The binder covers a largely helical surface of a CheY-like receiver (REC) domain from Cnuella takakiae. Methionines and aromatic rings make this patch hydrophobic, and arginines line its edges. All structures and binding effects here are computed rather than measured, and they may be mistaken.

Target sequence: MMTILWAEDNMEQLETIRSCVKELAPEATLYVTNNGSELINTLLDLEFMGARPDMIILDLNMPVVDGRNTLATVKADERFKHIPSAIFTSSTAPMDRMFSRFYKTPLFLKSSEKEKCLDGVKRLLEWYWTQKGKKQIC

Starting design, a 73-residue minibinder: DDDIKMKFKHGDIDAELETVDSEKDGDHEFYILKAKSEKYKLRALAKKKGDNTYKAYVFDKNGNMYDLIYRLQ

Structure prediction before any mutation:
Amino acid sequence: MMTILWAEDNMEQLETIRSCVKELAPEATLYVTNNGSELINTLLDLEFMGARPDMIILDLNMPVVDGRNTLATVKADERFKHIPSAIFTSSTAPMDRMFSRFYKTPLFLKSSEKEKCLDGVKRLLEWYWTQKGKKQIC
Amino acid sequence: DDDIKMKFKHGDIDAELETVDSEKDGDHEFYILKAKSEKYKLRALAKKKGDNTYKAYVFDKNGNMYDLIYRLQ
């Protein structure tokens, strides 16, 4: 069973994300959080219980703790830095594309349209399974 | 030669970062920098905005991000 930890501050987008995940990966467990601070606290809570998510998904533009800062925090922590992480954001800024490369973390464009959101989540899940297949090739 | 150096001062941090990689994405020029000193373990991503002006994110060892405009000295 796959466990996904996802940070997104927009509640309408979160409902769409839940629907997309349920459709594309119905056996996955989805933890949703509304900002980077909640995501980090959830990681800490899971770690205390001897657990961790299989994947972390972040929007970049979030209140309280920015998604860029959140990803940097995750990548700096020995407990969490190896968890597969991806960016799911509407940002098309060139700086954010380079941020994605800077942390070697793929960026997937999100959309308010349901069908494009499904496509984005599908590509994200396909990336995850491809990444797992490649981790033994060194 | 595209390399740059960045002096970063924030609170008790007083460090110099140097280019370790550069990339172009269309008309945009990007620089990846690292601090010489392991004390701070600073990394930066900078985008050229003008002849001597850069938009930068600086990250410390704990993942704190500093968003700034940097002008070469």

The binder lays a beta sheet across the target's Pro94 to Tyr103 helix and reaches a neighboring helix bearing Arg68, Asn69 and Ala72. Each step alters the template, meaning the best design so far, and is compared with it. The template changes only where replacements are said to be carried forward.

## Step 1: positions 25, 43 and 65

With serine in place of Asp25 and tyrosine in place of both Arg43 and Met65, binding strength seems, by prediction, far lower than the template's. In the template, Asp25 forms a salt bridge with the target's Arg97, Arg43 hydrogen-bonds to the backbone of target Phe102, and Met65 rests against target Arg68 and Asn69. The variant cannot be placed reliably, and no single replacement can be blamed.

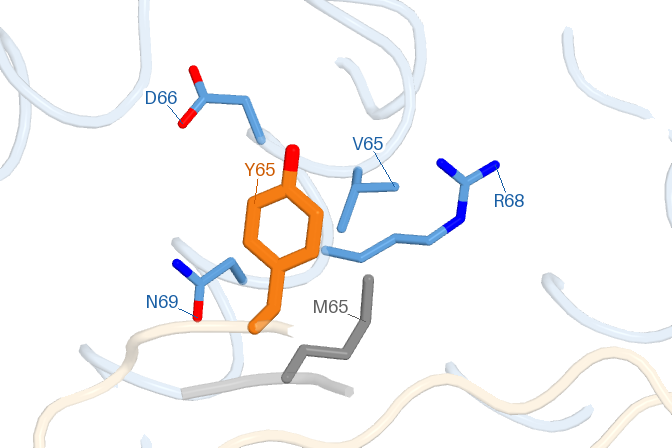
Tyrosine (orange) in place of Met65 (gray), with target residues including Arg68 and Asn69 in blue. Here and below, any dashes link polar atoms that lie close in one sampled model; the description keeps to bonds found in a majority of the models.

## Step 2: positions 28, 45 and 57

Predicted affinity goes down sharply with tyrosine in place of His28 and phenylalanine in place of both Leu45 and Tyr57. The original residues line the sheet, meeting target Pro94, the hydrophobic center and Arg68, respectively. No dependable complex emerges. Larger side chains at 28 and 45 may crowd the interface, but their effects are not separated.

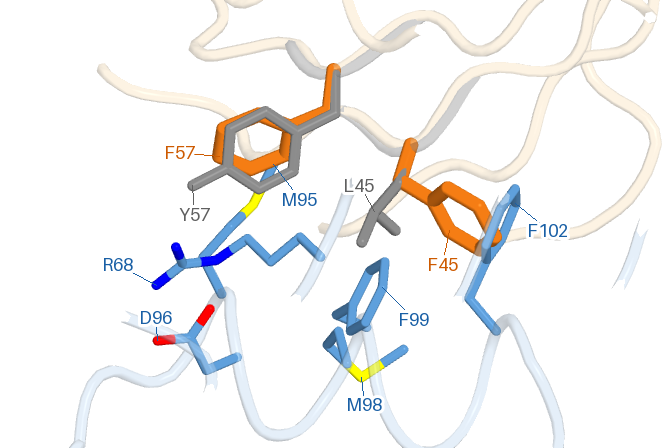
Phenylalanine in place of Leu45 and Tyr57, overlaid on the template's pose near target Arg68, Met95 and Phe99.

## Step 3: position 23

Modelled with the target, the variant with valine in place of Glu23 is seemingly a stronger binder. Glutamate lies against target Met98 and forms a salt bridge with target Arg101. Valine gives up the bridge but keeps the Met98 contact, while the binder's Lys47 now reaches target Met95. Valine favors beta strands and suits a nonpolar neighbor, which may outweigh the lost charge pair. It is carried forward.

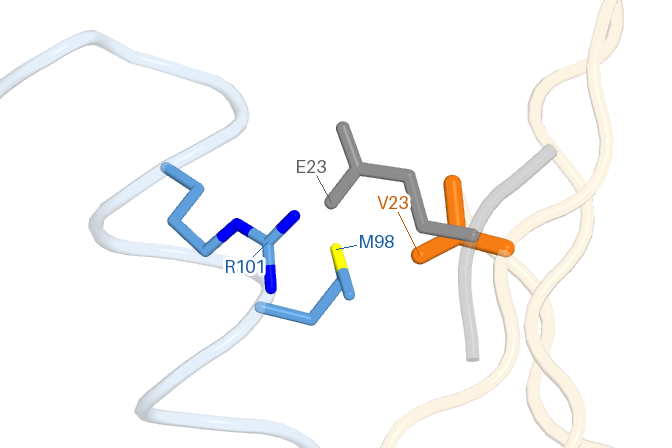
Valine in place of Glu23, beside target Met98 and Arg101.

## Step 4: position 32

Leucine in place of Ile32 gives a large loss in predicted affinity. Isoleucine sits against target Phe102, whereas the leucine variant finds no convincing position on the target. The two are isomers, so shape probably matters: isoleucine branches next to the backbone, which suits a strand.

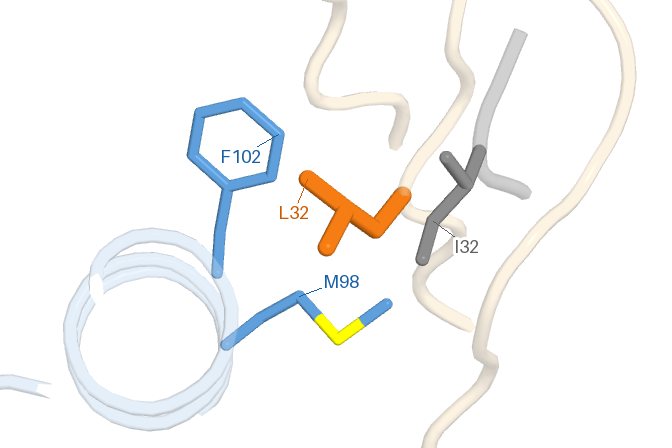
Leucine in place of Ile32, near target Met98 and Phe102.

## Step 5: position 65

Introduced into the template, isoleucine in place of Met65 greatly weakens predicted binding. Methionine lies along target Arg68 and Asn69, with a backbone hydrogen bond to the latter. The variant's placement is uncertain. A shorter, branched side chain may follow this edge less well than a flexible one.

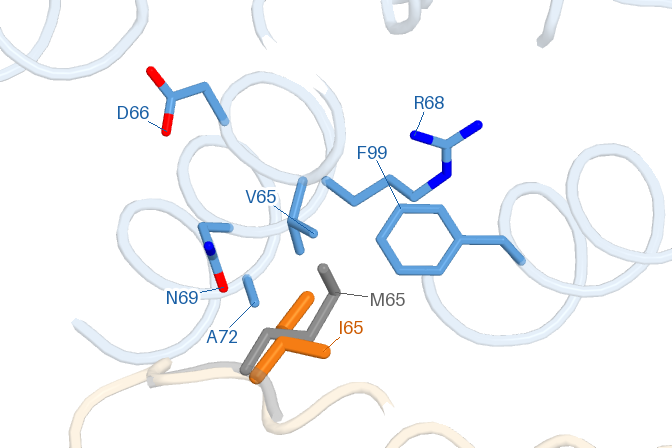
Isoleucine in place of Met65, near target Arg68, Asn69 and Ala72.

## Step 6: position 30

The computed effect of valine in place of Phe30 is strongly unfavorable. The ring spans target Pro94, Met95 and Met98, and without it the model settles on no clear arrangement. Valine is presumably too small to cover that surface.

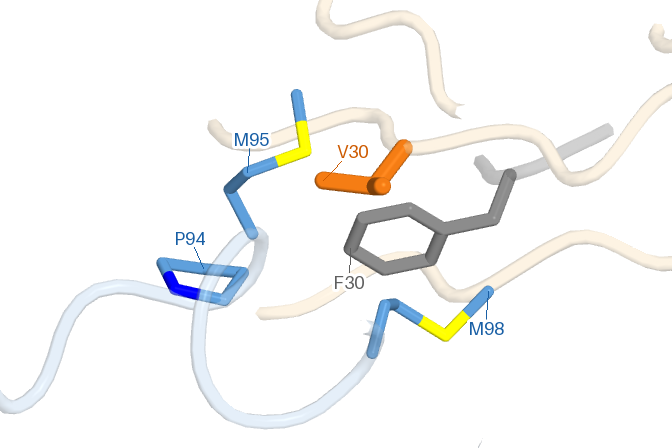
Valine in place of Phe30, facing target Pro94, Met95 and Met98.

## Step 7: position 30

With tyrosine in place of Phe30, modelled binding is far weaker than the template's. The ring remains, yet the complex is again poorly defined. The added hydroxyl may lack room or a polar partner among the target's proline and methionines. Together with step 6, this suggests a need for both the right size and a nonpolar tip.

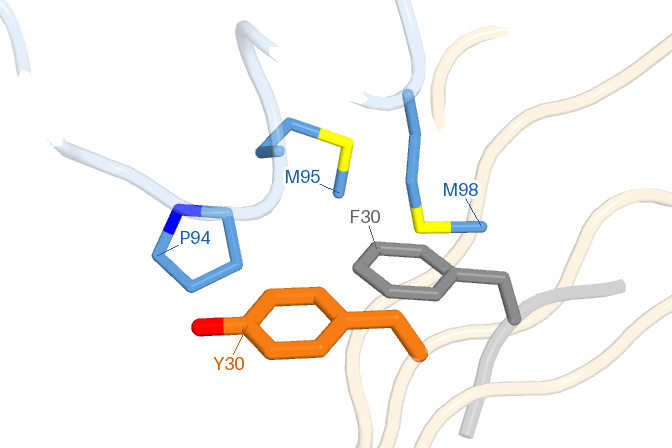
Tyrosine in place of Phe30, beside target Pro94, Met95 and Met98.

## Step 8: positions 30, 59 and 62

Predicted affinity drops steeply with valine in place of Phe30, tryptophan in place of Phe59 and glutamate in place of Asn62. In the template, Phe59 nestles among target Ala72, Phe99, Phe102 and Tyr103, while Asn62, in a loop, only grazes target Thr73 and Ala76. No trustworthy complex results. Val30 is damaging alone, so this says little about its companions.

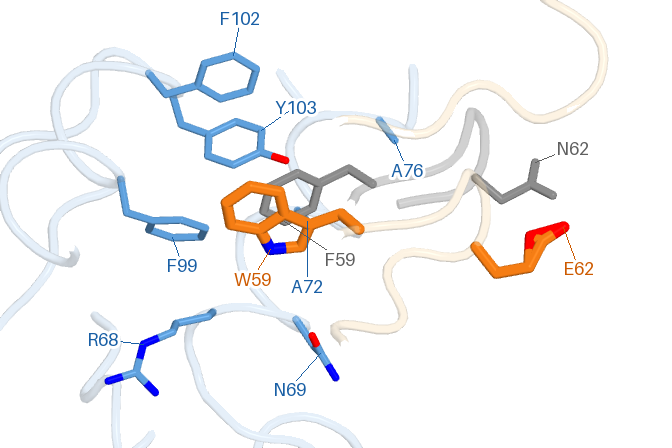
Tryptophan in place of Phe59 and glutamate in place of Asn62, near target Ala72, Ala76, Phe99 and Tyr103.

## Step 9: position 45

The variant with isoleucine in place of Leu45 is modelled as a weaker binder. Both side chains touch target Met95, Met98, Phe99 and Phe102, so the contacts do not explain the decline. Leucine may simply fit this central spot more closely. Compare step 4, where the preference between these isomers is reversed.

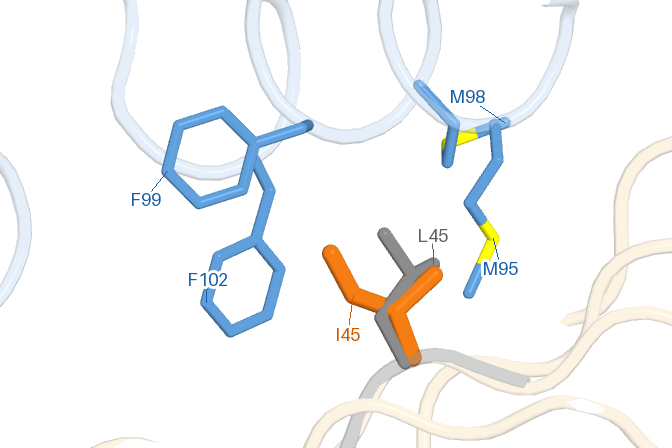
Isoleucine in place of Leu45, among target Met95, Met98, Phe99 and Phe102.

## Step 10: position 59

Glutamine in place of Phe59 brings a heavy loss in predicted affinity. Phenylalanine joins the target's aromatic cluster of Phe99, Phe102 and Tyr103, but the glutamine variant has no reliable binding position. A polar amide is costly to bury and probably cannot replace ring-against-ring packing.

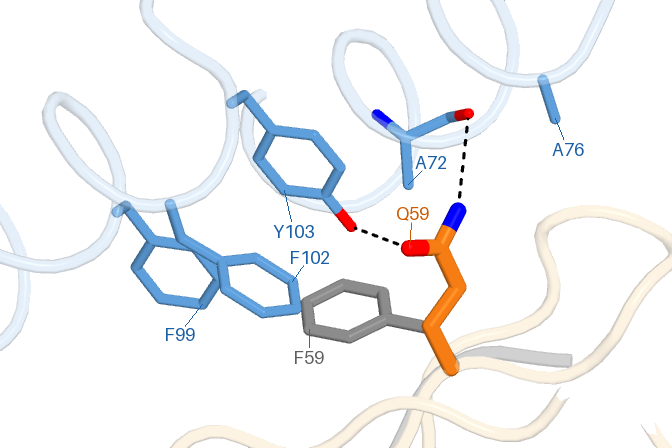
Glutamine in place of Phe59, near target Ala72, Phe99, Phe102 and Tyr103.

## Step 11: positions 30, 57 and 59

Valine in place of Phe30, arginine in place of Tyr57 and valine in place of Phe59 together produce a large loss in computed binding. Tyr57 in the current template hydrogen-bonds to target Arg68 and touches target Met95. The variant's placement is unresolved. One arginine might repel another, though Val30 alone could account for the result.

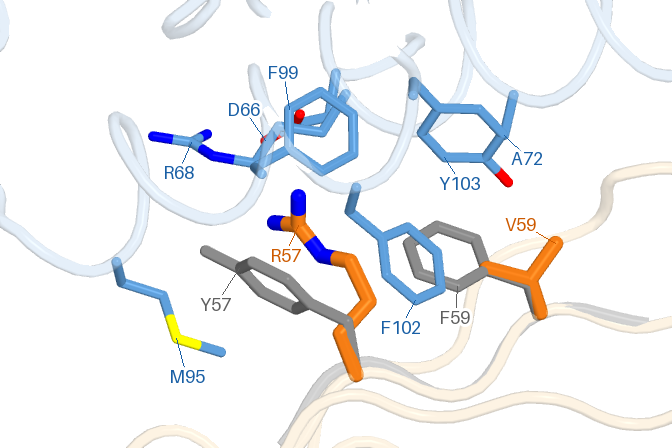
Valine in place of Phe59 and arginine in place of Tyr57, overlaid on the template's pose near target Arg68, Met95 and Phe99.

## Step 12: positions 30, 59 and 65

The predicted effect of leucine in place of Phe30, with isoleucine in place of both Phe59 and Met65, is very unfavorable. The replacements are all hydrophobic, but the rings at both ends of the target's patch are gone, and no credible complex forms. Since Ile65 is harmful alone, the other two cannot be judged individually.

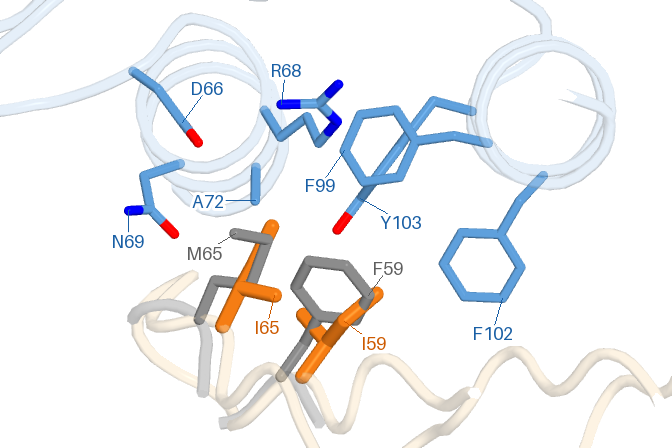
Isoleucine in place of Met65 and Phe59, near target Arg68, Asn69, Phe99 and Phe102.

## Step 13: position 62

With lysine in place of Asn62, predicted binding strength is higher than the template's. Old and new residues alike only brush target Thr73 and Ala76, so the contacts offer no explanation. Lysine generally suits an exposed loop, and the benefit may be indirect. It is carried forward.

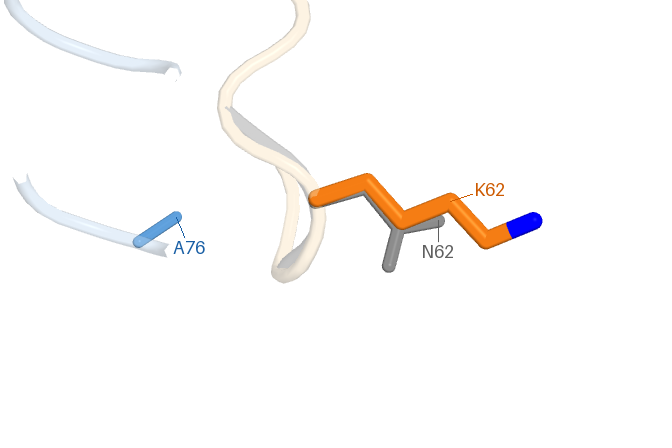
Lysine in place of Asn62, near target Ala76.

## Step 14: position 56

Predicted affinity falls a long way with leucine in place of Ala56. Alanine makes only glancing contact with target Met95, and the leucine variant cannot be positioned with confidence. The added bulk may disturb the binder's own packing or its approach to the target.

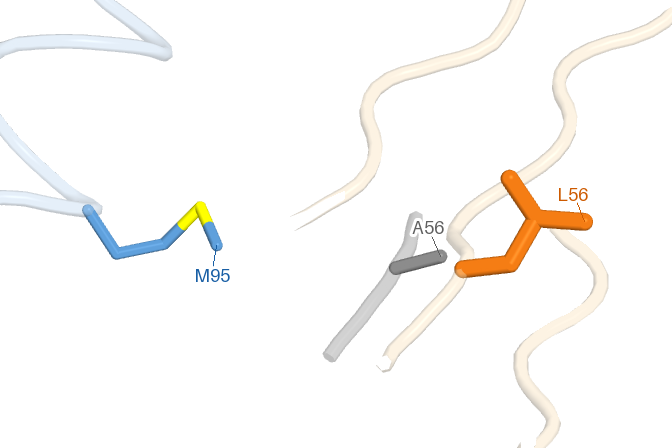
Leucine in place of Ala56, near target Met95.

## Step 15: positions 47, 57 and 64

The variant with glutamine in place of Lys47, methionine in place of Tyr57 and lysine in place of Asn64 is modelled as a stronger binder. Gln47 keeps the contact with target Met95, and position 64 still just skims target Asn69. Met57 gives up tyrosine's packing and hydrogen bond with target Arg68, retains Met95 and adds Phe99. A flexible, nonpolar side chain plausibly suits that neighborhood, but no replacement can take sole credit. All three are carried forward.

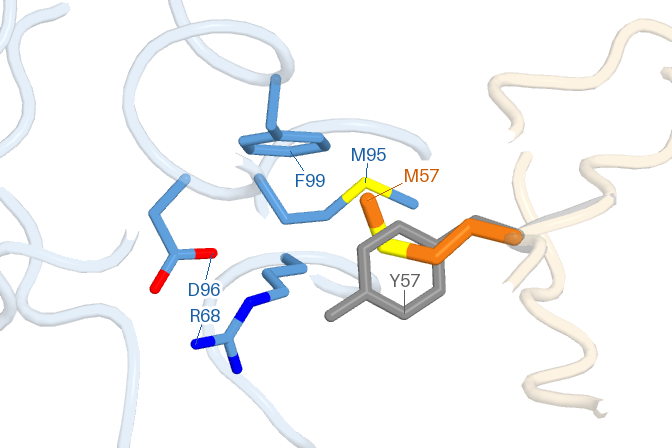
Methionine in place of Tyr57, near target Arg68, Met95 and Phe99.

## Step 16: position 65

In the updated template, isoleucine in place of Met65 gives a large loss in predicted affinity. Isoleucine keeps the contacts with target Arg68 and Asn69, including the backbone hydrogen bond, and adds Ala72. However, the binder's Phe59 loses Ala72, and its Gln47 loses target Met95. The branched side chain may shift how the sheet sits, which would also fit step 5.

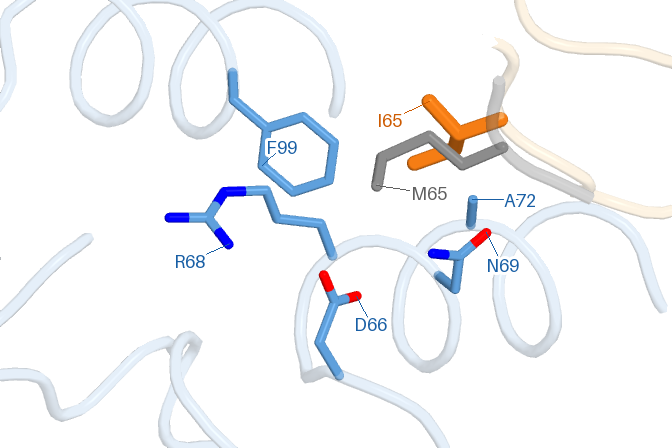
Isoleucine in place of Met65, near target Arg68, Asn69, Ala72 and Phe99.

## What this target wants

The best design is the template from step 15, carrying Val23, Gln47, Met57, Lys62 and Lys64. It is predicted to bind far better than the starting design, through a confidently modelled interface.

Final sequence: DDDIKMKFKHGDIDAELETVDSVKDGDHEFYILKAKSEKYKLRALAQKKGDNTYKAMVFDKKGKMYDLIYRLQ

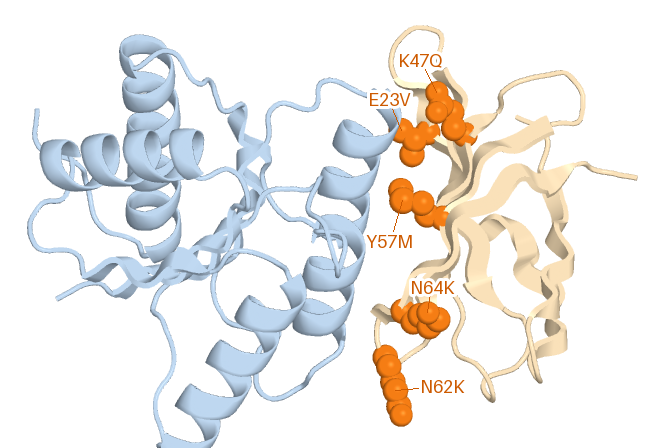
The whole final complex, with the target pale blue, the binder pale orange and side chains that differ from the start as orange spheres.

The predictions favor a closely fitted hydrophobic sheet over the target's Met95, Met98, Phe99 and Phe102. On the binder, that means leucine at the central position 45, isoleucine at 32, and phenylalanine at 30 and 59, facing the target's Pro94 region and aromatic cluster, respectively. Flexible methionine at 65 suits the edge formed by target Arg68 and Asn69.

Around this core, the models prefer nonpolar valine at 23, lysine at 62, and Gln47, Met57 and Lys64 as a group. The binder retains Asp25 paired with target Arg97, His28 against Pro94 and Arg43 against Phe102, although none is tested alone.

The predictions argue against shrinking Phe30 or giving it a hydroxyl, putting a polar amide at 59, adding bulk at 56 or using isoleucine at 65. They also discourage exchanging leucine and isoleucine at 32 or 45, where shape appears to matter as much as hydrophobicity.